The binder covered a helical patch of a bacterial MoaD/ThiS family protein, together with the strand and loops beside it, a surface that mixes hydrophobic and charged side chains. All structures and binding outcomes described here were predicted by computer, and none was measured.

Target sequence: MKITIEFTGITKSITQAGAIEFNVPQHFTYRDLVKMLAVKYPSMLGLIIDPDGETFMSSNMFVINGNLEFPAMILDQSPADGEFISLMSVITGG

Starting antibody Fv, numbered sequentially along each chain: VH: EVQLVESGGGLVQPGRSLRLSCTASGFTLSYFTMDWVRQAPGKGLEWVAEIFAFKGFVHTEYAESVKGRFTISRDDSKSIVYLQMNSLRTEDTALYYCTRIKLDLDKPSLSKYMDVWGKGTTVTVSS VL: DIQMTQSPSSVSASVGDRVTITCRASQSIRSWLNWYQQKPGKAPKLLIYKASNLESGVPSRFSGSGSGTDFTLTISSLQPEDFASYFCQQTFSYPWTFGGGTKVEME

Structure prediction before any mutation:
């Protein structure tokens, strides 16, 4: 399935990209997305992603197809084909 | 046994193109992040490009000095990583290494490093 | 970009000597630092990953330490096969960057 991730604020600075399209397996979860970001961009640890690499920090939000989501509520779910995901850091530390 | 063998280097004039190949054996290429690193004669190591892979996620990254000129790609069915080098410059002259990236996800040792290197292939860009 | 400054650029030493090489990052990389050995005419070889972990098959005379910006590779008792160049590398932030190298050569 194809998903799009938009990087904003500090995440855009880290990735040096605005939005990236990815082809991922249909069982790829939001938890897999967190782990992928943690190993690809270690500088996100402690800012955007919990230091252990398992979850987004509670101060961060997804915007999924225009809807605000709390990452902890959806980690074991998979994105839909064509989903547009914005990573938002809403708190000063991160 | 795990091996990386680079090929396709040579002498080329500035402005020309060259394609490097890295043949991988002893592991499943599609599961691994793969990088190109170069070393100019008598100089240190410079990271060039990466094809990142994680559970079917694939993404490319480039050093600023080669962005727009070089393209990293792979053919998983042939176990080959490519580096297409266009608009070559004299400062691209180097020994080019193919490297395999180990991504360790186990806490507390979350880490990333180049665990396998090829022998390299020489690219000389000269008039 | 994170600059890696390695010192010394070269060191002359004898078999049995303790050799210390330092690597300084231009900003914190926490512990995301690797060390490589390169012998003349050969490809680099991983020695230490994540600042202090020895790669499998690397002799225990090699050790790594440090976090943040300052890192050290130590060879406790230099052996003839240890005359080589040594490079640090950060994998904290793209682009991955290497130190300029330290050549360990026979006195």
């Amino acid at each position: 399935m194809k998903i799009t991730i938009e990087f904003t604020g500090i995440t855009k600075s880290i990735t040096q990209a605005g939005a990236i399209e990815f082809n991922v397996p249909q069982h790829f979860t939001y938890r897999d997305l967190v782990k992928m970001l943690a190993v690809k961009y270690p500088s996100m640890l402690g800012l955007i992603i919990d230091p252990d690499g398992e979850t987004f920090m509670s101060s961060n939000m997804f915007v999924i197809n225009g809807n605000l989501e709390f990452p902890a509520m959806i980690l074991d779910q998979s994105p839909a084909d064509g989903e547009f995901i914005s990573l938002m850091s809403v708190i000063t530390g991160g | 046994e795990v091996q990386l063998v680079e090929s396709g280097g040579g002498l080329v004039q500035p402005g020309r193109s060259l394609r490097l190949s890295c043949t991988a054996s002893g592991f499943t290429l599609s599961y691994f992040t793969m990088d190109w690193v170069r070393q100019a004669p008598g100089k240190g190591l410079e990271w060039v490009a990466e094809i990142f892979a994680f559970k079917g996620f694939v993404h490319t990254e480039y050093a600023e000095s080669v962005k727009g000129r070089f393209t990293i790609s792979r053919d998983d069915s042939k176990s080959i990583v490519y580096l297409q080098m266009n608009s070559l410059r004299t400062e691209d002259t180097a020994l080019y290494y193919c490297t395999r990236i180990k991504l360790d996800l186990d806490k507390p040792s979350l880490s990333k490093y180049m665990d396998v290197w090829g022998k390299g292939t020489t690219v000389t860009v000269s008039s | 970009d994170i600059q890696m400054t390695q010192s010394p650029s070269s060191v002359s030493a004898s078999v049995g000597d303790r050799v210390t090489i330092t690597c300084r990052a231009s900003q914190s990389i926490r512990s995301w630092l690797n060390w490589y050995q390169q012998k003349p005419g050969k490809a680099p070889k991983l020695l230490i990953y994540k600042a202090s972990n020895l790669e499998s098959g690397v002799p225990s005379r090699f050790s790594g330490s440090g976090s943040g910006t300052d890192f050290t590779l130590t060879i406790s008792s230099l052996q003839p096969e240890d005359f080589a160049s040594y490079f640090c590398q950060q994998t904290f932030s793209y682009p991955w960057t290497f130190g300029g190298g330290t050549k360990v050569e026979m006195e």

At the start, heavy-chain CDR-H2 lay across the target's strand and the helix bearing Met36, Val39 and Lys40. The light chain met the adjoining stretch from Lys40 to Leu45, with heavy-chain CDR-H3 alongside.

Trial 1 changed heavy-chain glycine 56 to tyrosine and phenylalanine 57 to valine, and interaction with the target was predicted to be favoured. Val57 kept the phenylalanine's contacts with target Phe22, Val24 and Met36 and added Phe28, so a compact, branched side chain may fit this hydrophobic patch better. Tyr56, like the glycine, only grazed the target. Heavy-chain His59 gained a hydrogen bond to target Lys40, while heavy-chain Lys55 left Phe28. The double mutant became the incumbent.

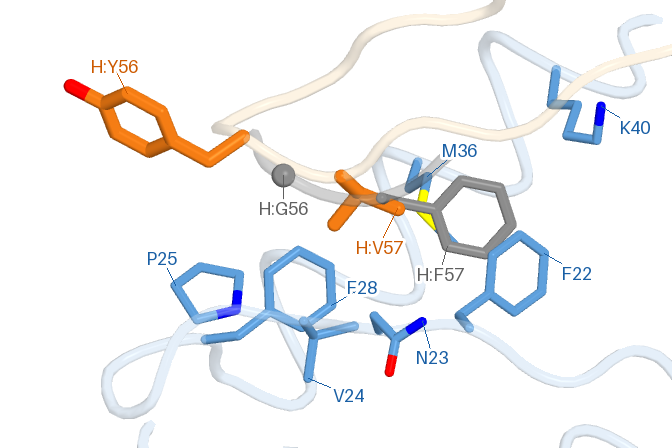
Heavy-chain glycine 56 to tyrosine and phenylalanine 57 to valine near target Phe22, Val24 and Phe28, with old side chains gray, new ones orange and target residues blue. Throughout, dashed lines are the polar contacts of just the one model drawn; the description keeps to bonds found in a majority of the models.

Trial 2 changed heavy-chain valine 57 to phenylalanine and light-chain tryptophan 32 to phenylalanine, which greatly weakened predicted binding. Phe57 lost the valine's contacts with target Phe22 and Phe28 and picked up Asn23. Light-chain Phe32 stayed against target Pro42 but traded Leu45 for Ser43. This trial alone could not apportion the loss, and neither mutation was kept.

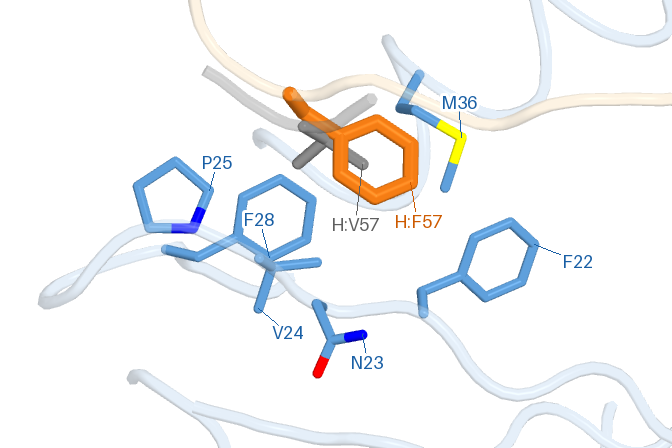
Heavy-chain valine 57 to phenylalanine beside target Phe22, Val24, Phe28 and Met36.

In trial 3, heavy-chain phenylalanine 52 to tryptophan and lysine 107 to leucine, with light-chain tyrosine 94 to methionine, were highly unfavourable for modelled binding. In the incumbent, Phe52 rested on target Met36, Val39 and Lys40, Lys107 touched target Glu54, and Tyr94 hydrogen-bonded to target Lys40. The variant could not be placed reliably, so crowding by tryptophan and the loss of polar partners remained conjectures.

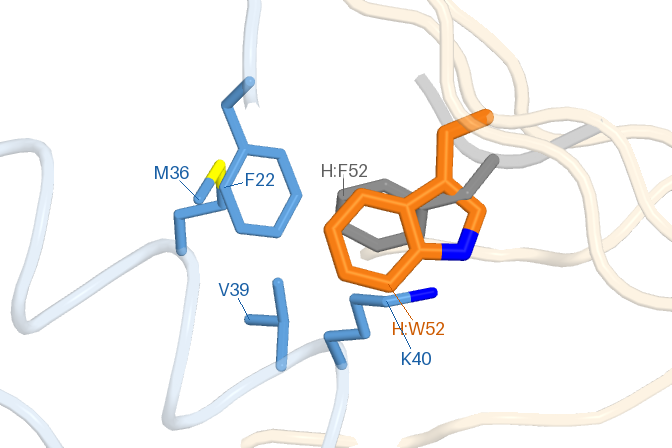
Heavy-chain phenylalanine 52 to tryptophan, laid onto the incumbent's pose near target Met36, Val39 and Lys40.

Trial 4 paired heavy-chain tyrosine 56 to aspartate with light-chain tryptophan 32 to phenylalanine. The computed verdict was an equivalent binder, and the incumbent stayed. Asp56 settled against target Pro25, which tyrosine had only brushed, while light-chain Phe32 kept target Pro42 and lost Leu45. The smaller ring thus seemed tolerable, pointing to heavy-chain Phe57 as the likelier problem in trial 2.

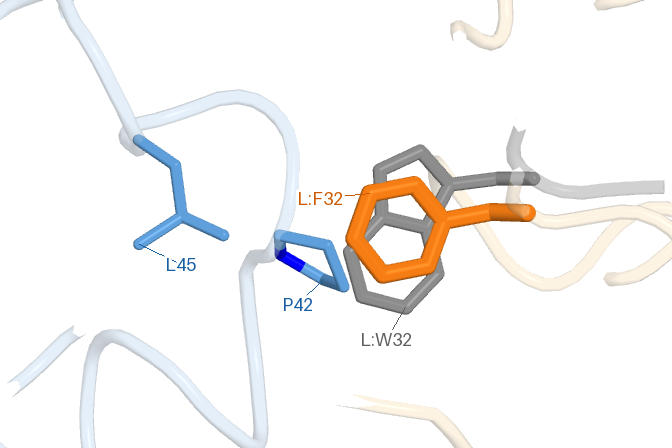
Light-chain tryptophan 32 to phenylalanine beside target Pro42 and Leu45.

With heavy-chain phenylalanine 52 to arginine and histidine 59 to tyrosine, in trial 5, interaction was predicted to be strongly disfavoured. His59 had lain against target Ile20 and Phe22 while bonding to Lys40. No dependable structure emerged, but arginine may have brought charge onto hydrophobic target Met36 and Val39, or tyrosine may have outgrown the histidine's site.

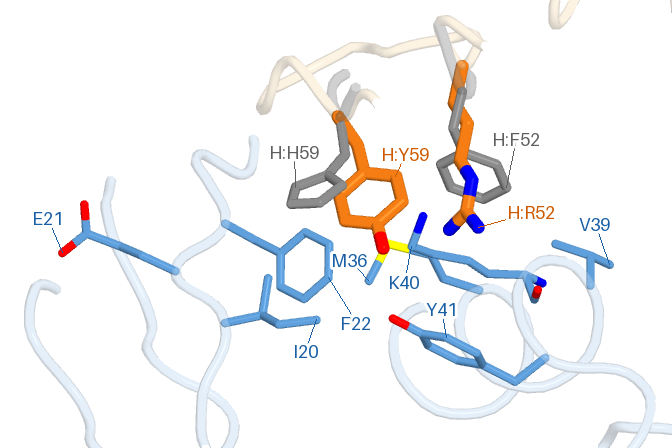
Heavy-chain phenylalanine 52 to arginine and histidine 59 to tyrosine, laid onto the incumbent's pose near target Ile20, Met36 and Lys40.

Trial 6 changed heavy-chain phenylalanine 52 to serine and leucine 110 to isoleucine, plus light-chain phenylalanine 92 to leucine, which sharply weakened expected binding. Leu110 had contacted target Leu45, and Phe92 had covered target Pro42 and Ser43. The new contacts were uncertain, though serine offers little of the nonpolar surface that Phe52 had laid on the helix.

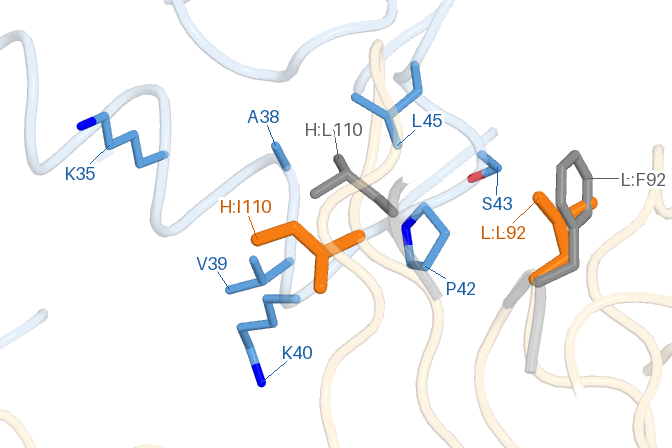
Heavy-chain leucine 110 to isoleucine and light-chain phenylalanine 92 to leucine, laid onto the incumbent's pose near target Pro42, Ser43 and Leu45.

In trial 7, heavy-chain valine 57 to phenylalanine with light-chain phenylalanine 92 to tyrosine was very unfavourable for predicted binding. Phe57 lost target Val24 and Phe28, while Tyr92 kept the backbone hydrogen bond to target Ser43 but lost Pro42. As in trial 2, heavy-chain Phe54 also came off target Phe28, suggesting that a ring at position 57 disturbed its neighbours.

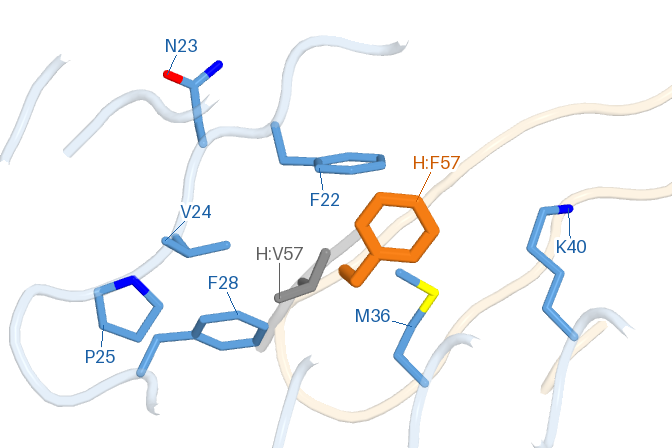
Heavy-chain valine 57 to phenylalanine among target Phe22, Val24, Phe28 and Met36.

Trial 8 combined heavy-chain proline 108 to glycine with light-chain threonine 91 to tyrosine and serine 93 to isoleucine. The modelled verdict was an improved binder. Where proline had made no lasting contact, Gly108 in CDR-H3 formed a backbone hydrogen bond with target Pro51, perhaps helped by glycine's flexibility or free amide. Position 91 still only skimmed target Pro42, and Ile93 brushed target Ile14 as well as Ser43. Heavy-chain Leu110 gained target Pro42, and light-chain Tyr94 lost its bond to Lys40. All three mutations entered the incumbent, their separate contributions unknown.

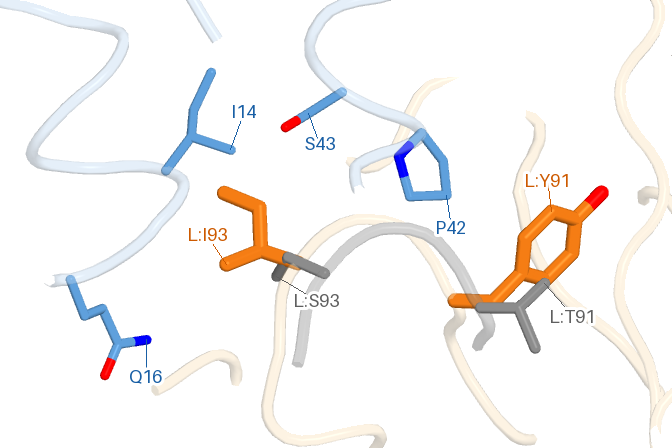
Light-chain threonine 91 to tyrosine and serine 93 to isoleucine near target Ile14, Pro42 and Ser43.

Under heavy-chain tyrosine 56 to arginine and glycine 108 to alanine, in trial 9, interaction was predicted to be essentially unaffected. Arg56 made firmer contact with target Pro25, and Ala108 kept the backbone bond while also resting against target Pro51. The added contacts brought no evident benefit, and the incumbent stood.

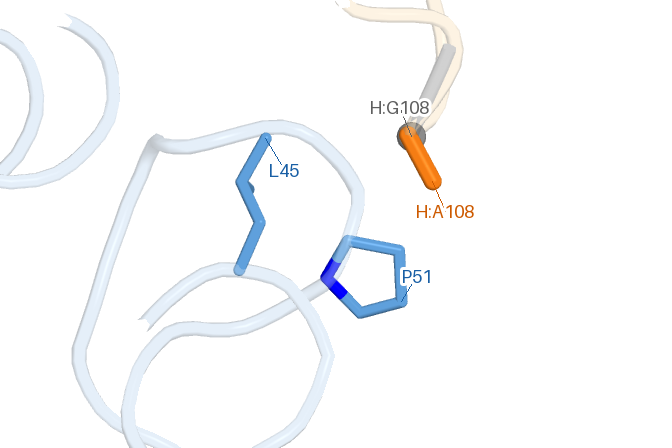
Heavy-chain glycine 108 to alanine near target Leu45 and Pro51.

Trial 10 changed heavy-chain leucine 105 to glycine and light-chain tyrosine 94 to arginine, which greatly weakened computed binding. Glycine gave up the leucine's contact with target Val39. Arg94 left target Lys40 and Tyr41, and its backbone bonded to Ile14 instead of Gln16. Lost hydrophobic cover or a positive charge near the lysine could explain the drop, which new hydrogen bonds elsewhere did not offset.

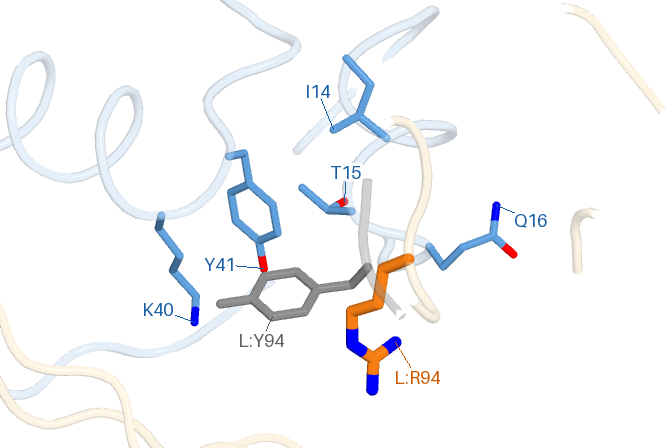
Light-chain tyrosine 94 to arginine near target Ile14, Gln16, Lys40 and Tyr41.

In trial 11, heavy-chain phenylalanine 54 to leucine and leucine 103 to glycine were highly unfavourable for expected binding. Phe54 had spanned target Phe28, Asp32, Lys35, Met36 and Val39, and Leu103 had also met Val39. Both mutations plausibly thinned the cover over the helix, although the variant's position was too uncertain to confirm this.

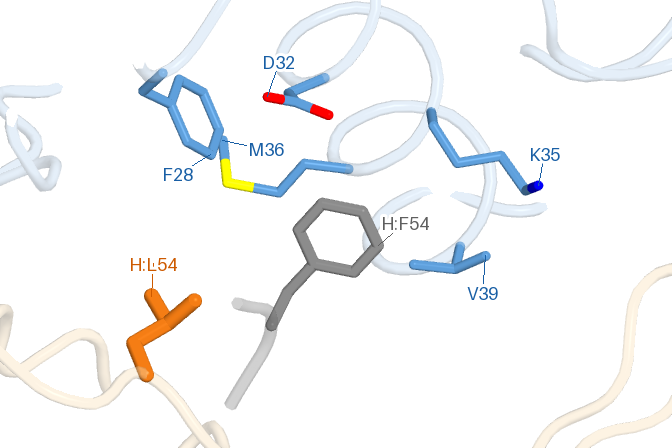
Heavy-chain phenylalanine 54 to leucine, laid onto the incumbent's pose near target Phe28, Met36 and Val39.

Trial 12 changed heavy-chain phenylalanine 54 to leucine, histidine 59 to lysine and glycine 108 to methionine. The predicted verdict was a severely impaired binder, with no trustworthy arrangement on the target. The ring at 54 was again missing, Lys59 may have repelled the histidine's former partner, target Lys40, and Met108 may have disturbed the bond to target Pro51.

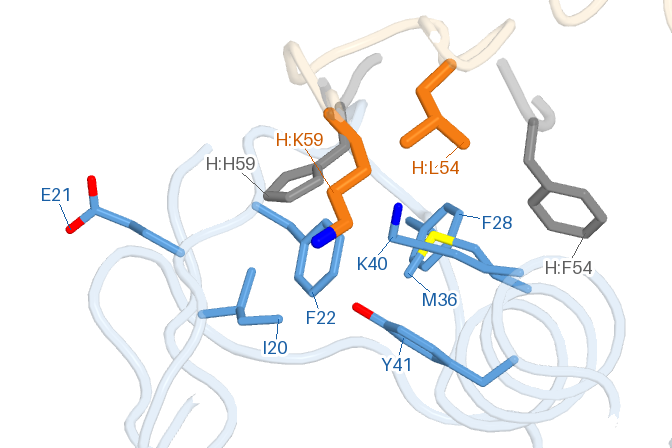
Heavy-chain phenylalanine 54 to leucine and histidine 59 to lysine, laid onto the incumbent's pose near target Phe22, Phe28 and Lys40.

Trial 13 changed heavy-chain phenylalanine 52 to tyrosine and lysine 55 to tryptophan, plus light-chain phenylalanine 92 to tryptophan, and modelled interaction was strongly disfavoured. Tryptophan could not reproduce the salt bridge from Lys55 to target Asp32. The larger side chains at 52 and 92 may also have crowded the target's helix and Ser43, but their contacts were unresolved.

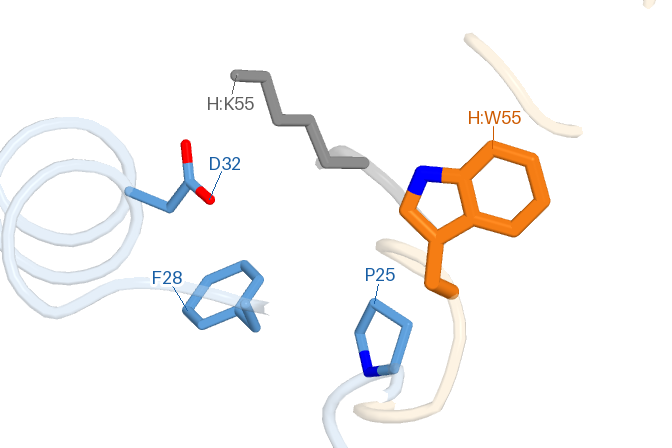
Heavy-chain lysine 55 to tryptophan, laid onto the incumbent's pose near target Pro25, Phe28 and Asp32.

In trial 14, heavy-chain phenylalanine 52 to tyrosine, with light-chain arginine 30 to lysine and phenylalanine 92 to valine, sharply weakened predicted binding. Arg30 had hydrogen-bonded to the target backbone at Ser43 and Leu45, a span that lysine may bridge less well. Without a reliable complex, this could not be separated from adding a hydroxyl at 52 or removing the ring at 92.

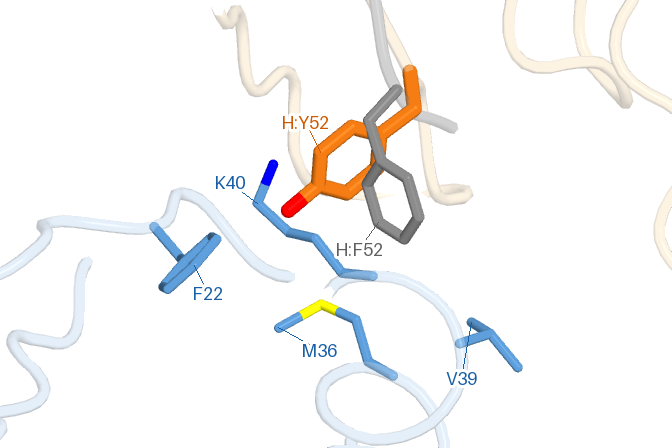
Heavy-chain phenylalanine 52 to tyrosine, laid onto the incumbent's pose near target Met36, Val39 and Lys40.

In trial 15, heavy-chain phenylalanine 32 to tyrosine and serine 109 to asparagine, with light-chain tryptophan 32 to phenylalanine, were favourable for computed binding. Neither heavy-chain position held a lasting target contact before or after, and light-chain Phe32 kept target Pro42 while losing Leu45. Heavy-chain Leu110 gained target Val39, and light-chain Tyr94 lost its bond to target Gln16. These shifts did not clearly explain the gain, but all three mutations were kept.

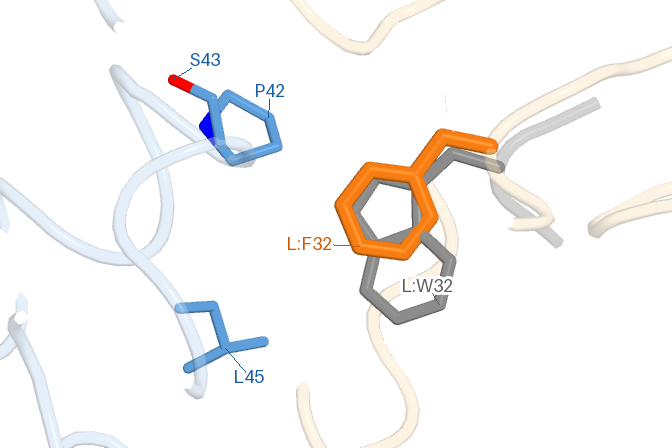
Light-chain tryptophan 32 to phenylalanine beside target Pro42, Ser43 and Leu45.

That variant, carrying the mutations of trials 1, 8 and 15, was the best overall. Its interface was modelled with confidence, and its predicted binding far surpassed the start.

Final sequence: VH: EVQLVESGGGLVQPGRSLRLSCTASGFTLSYYTMDWVRQAPGKGLEWVAEIFAFKYVVHTEYAESVKGRFTISRDDSKSIVYLQMNSLRTEDTALYYCTRIKLDLDKGNLSKYMDVWGKGTTVTVSS VL: DIQMTQSPSSVSASVGDRVTITCRASQSIRSFLNWYQQKPGKAPKLLIYKASNLESGVPSRFSGSGSGTDFTLTISSLQPEDFASYFCQQYFIYPWTFGGGTKVEME

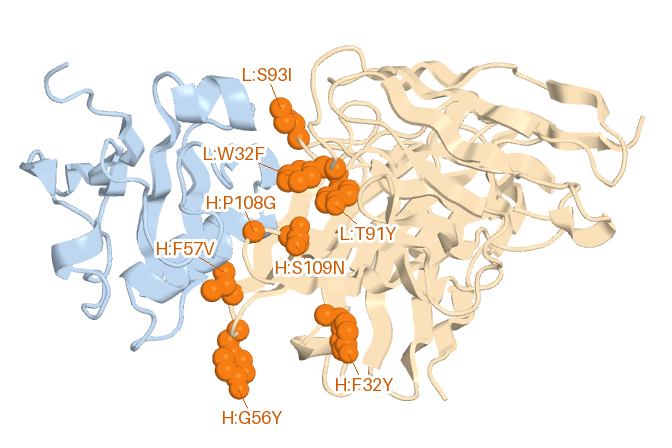
The final complex, with the target pale blue, the binder pale orange and side chains that differ from the start as orange spheres.

Because mutations always came in groups, preferences at single positions remained inferences. The predictions favoured hydrophobic cover over target Met36 and Val39, supplied by heavy-chain Phe52 and Phe54 and the CDR-H3 leucines at 103, 105 and 110, with compact Val57 against target Phe22, Val24 and Phe28. Around this core, the best design paired target Asp32 with heavy-chain Lys55, and target Lys40 with heavy-chain His59 and Glu61 and light-chain Tyr94. It reached the target backbone through light-chain Arg30 and Phe92 and a small residue at heavy-chain 108. Heavy-chain 56 tolerated either charge, and light-chain 32 accepted tryptophan or phenylalanine. The predictions went against variants that replaced heavy-chain Phe52, restored a ring at heavy-chain 57, trimmed the cover over target Val39 or put positive charge beside target Lys40.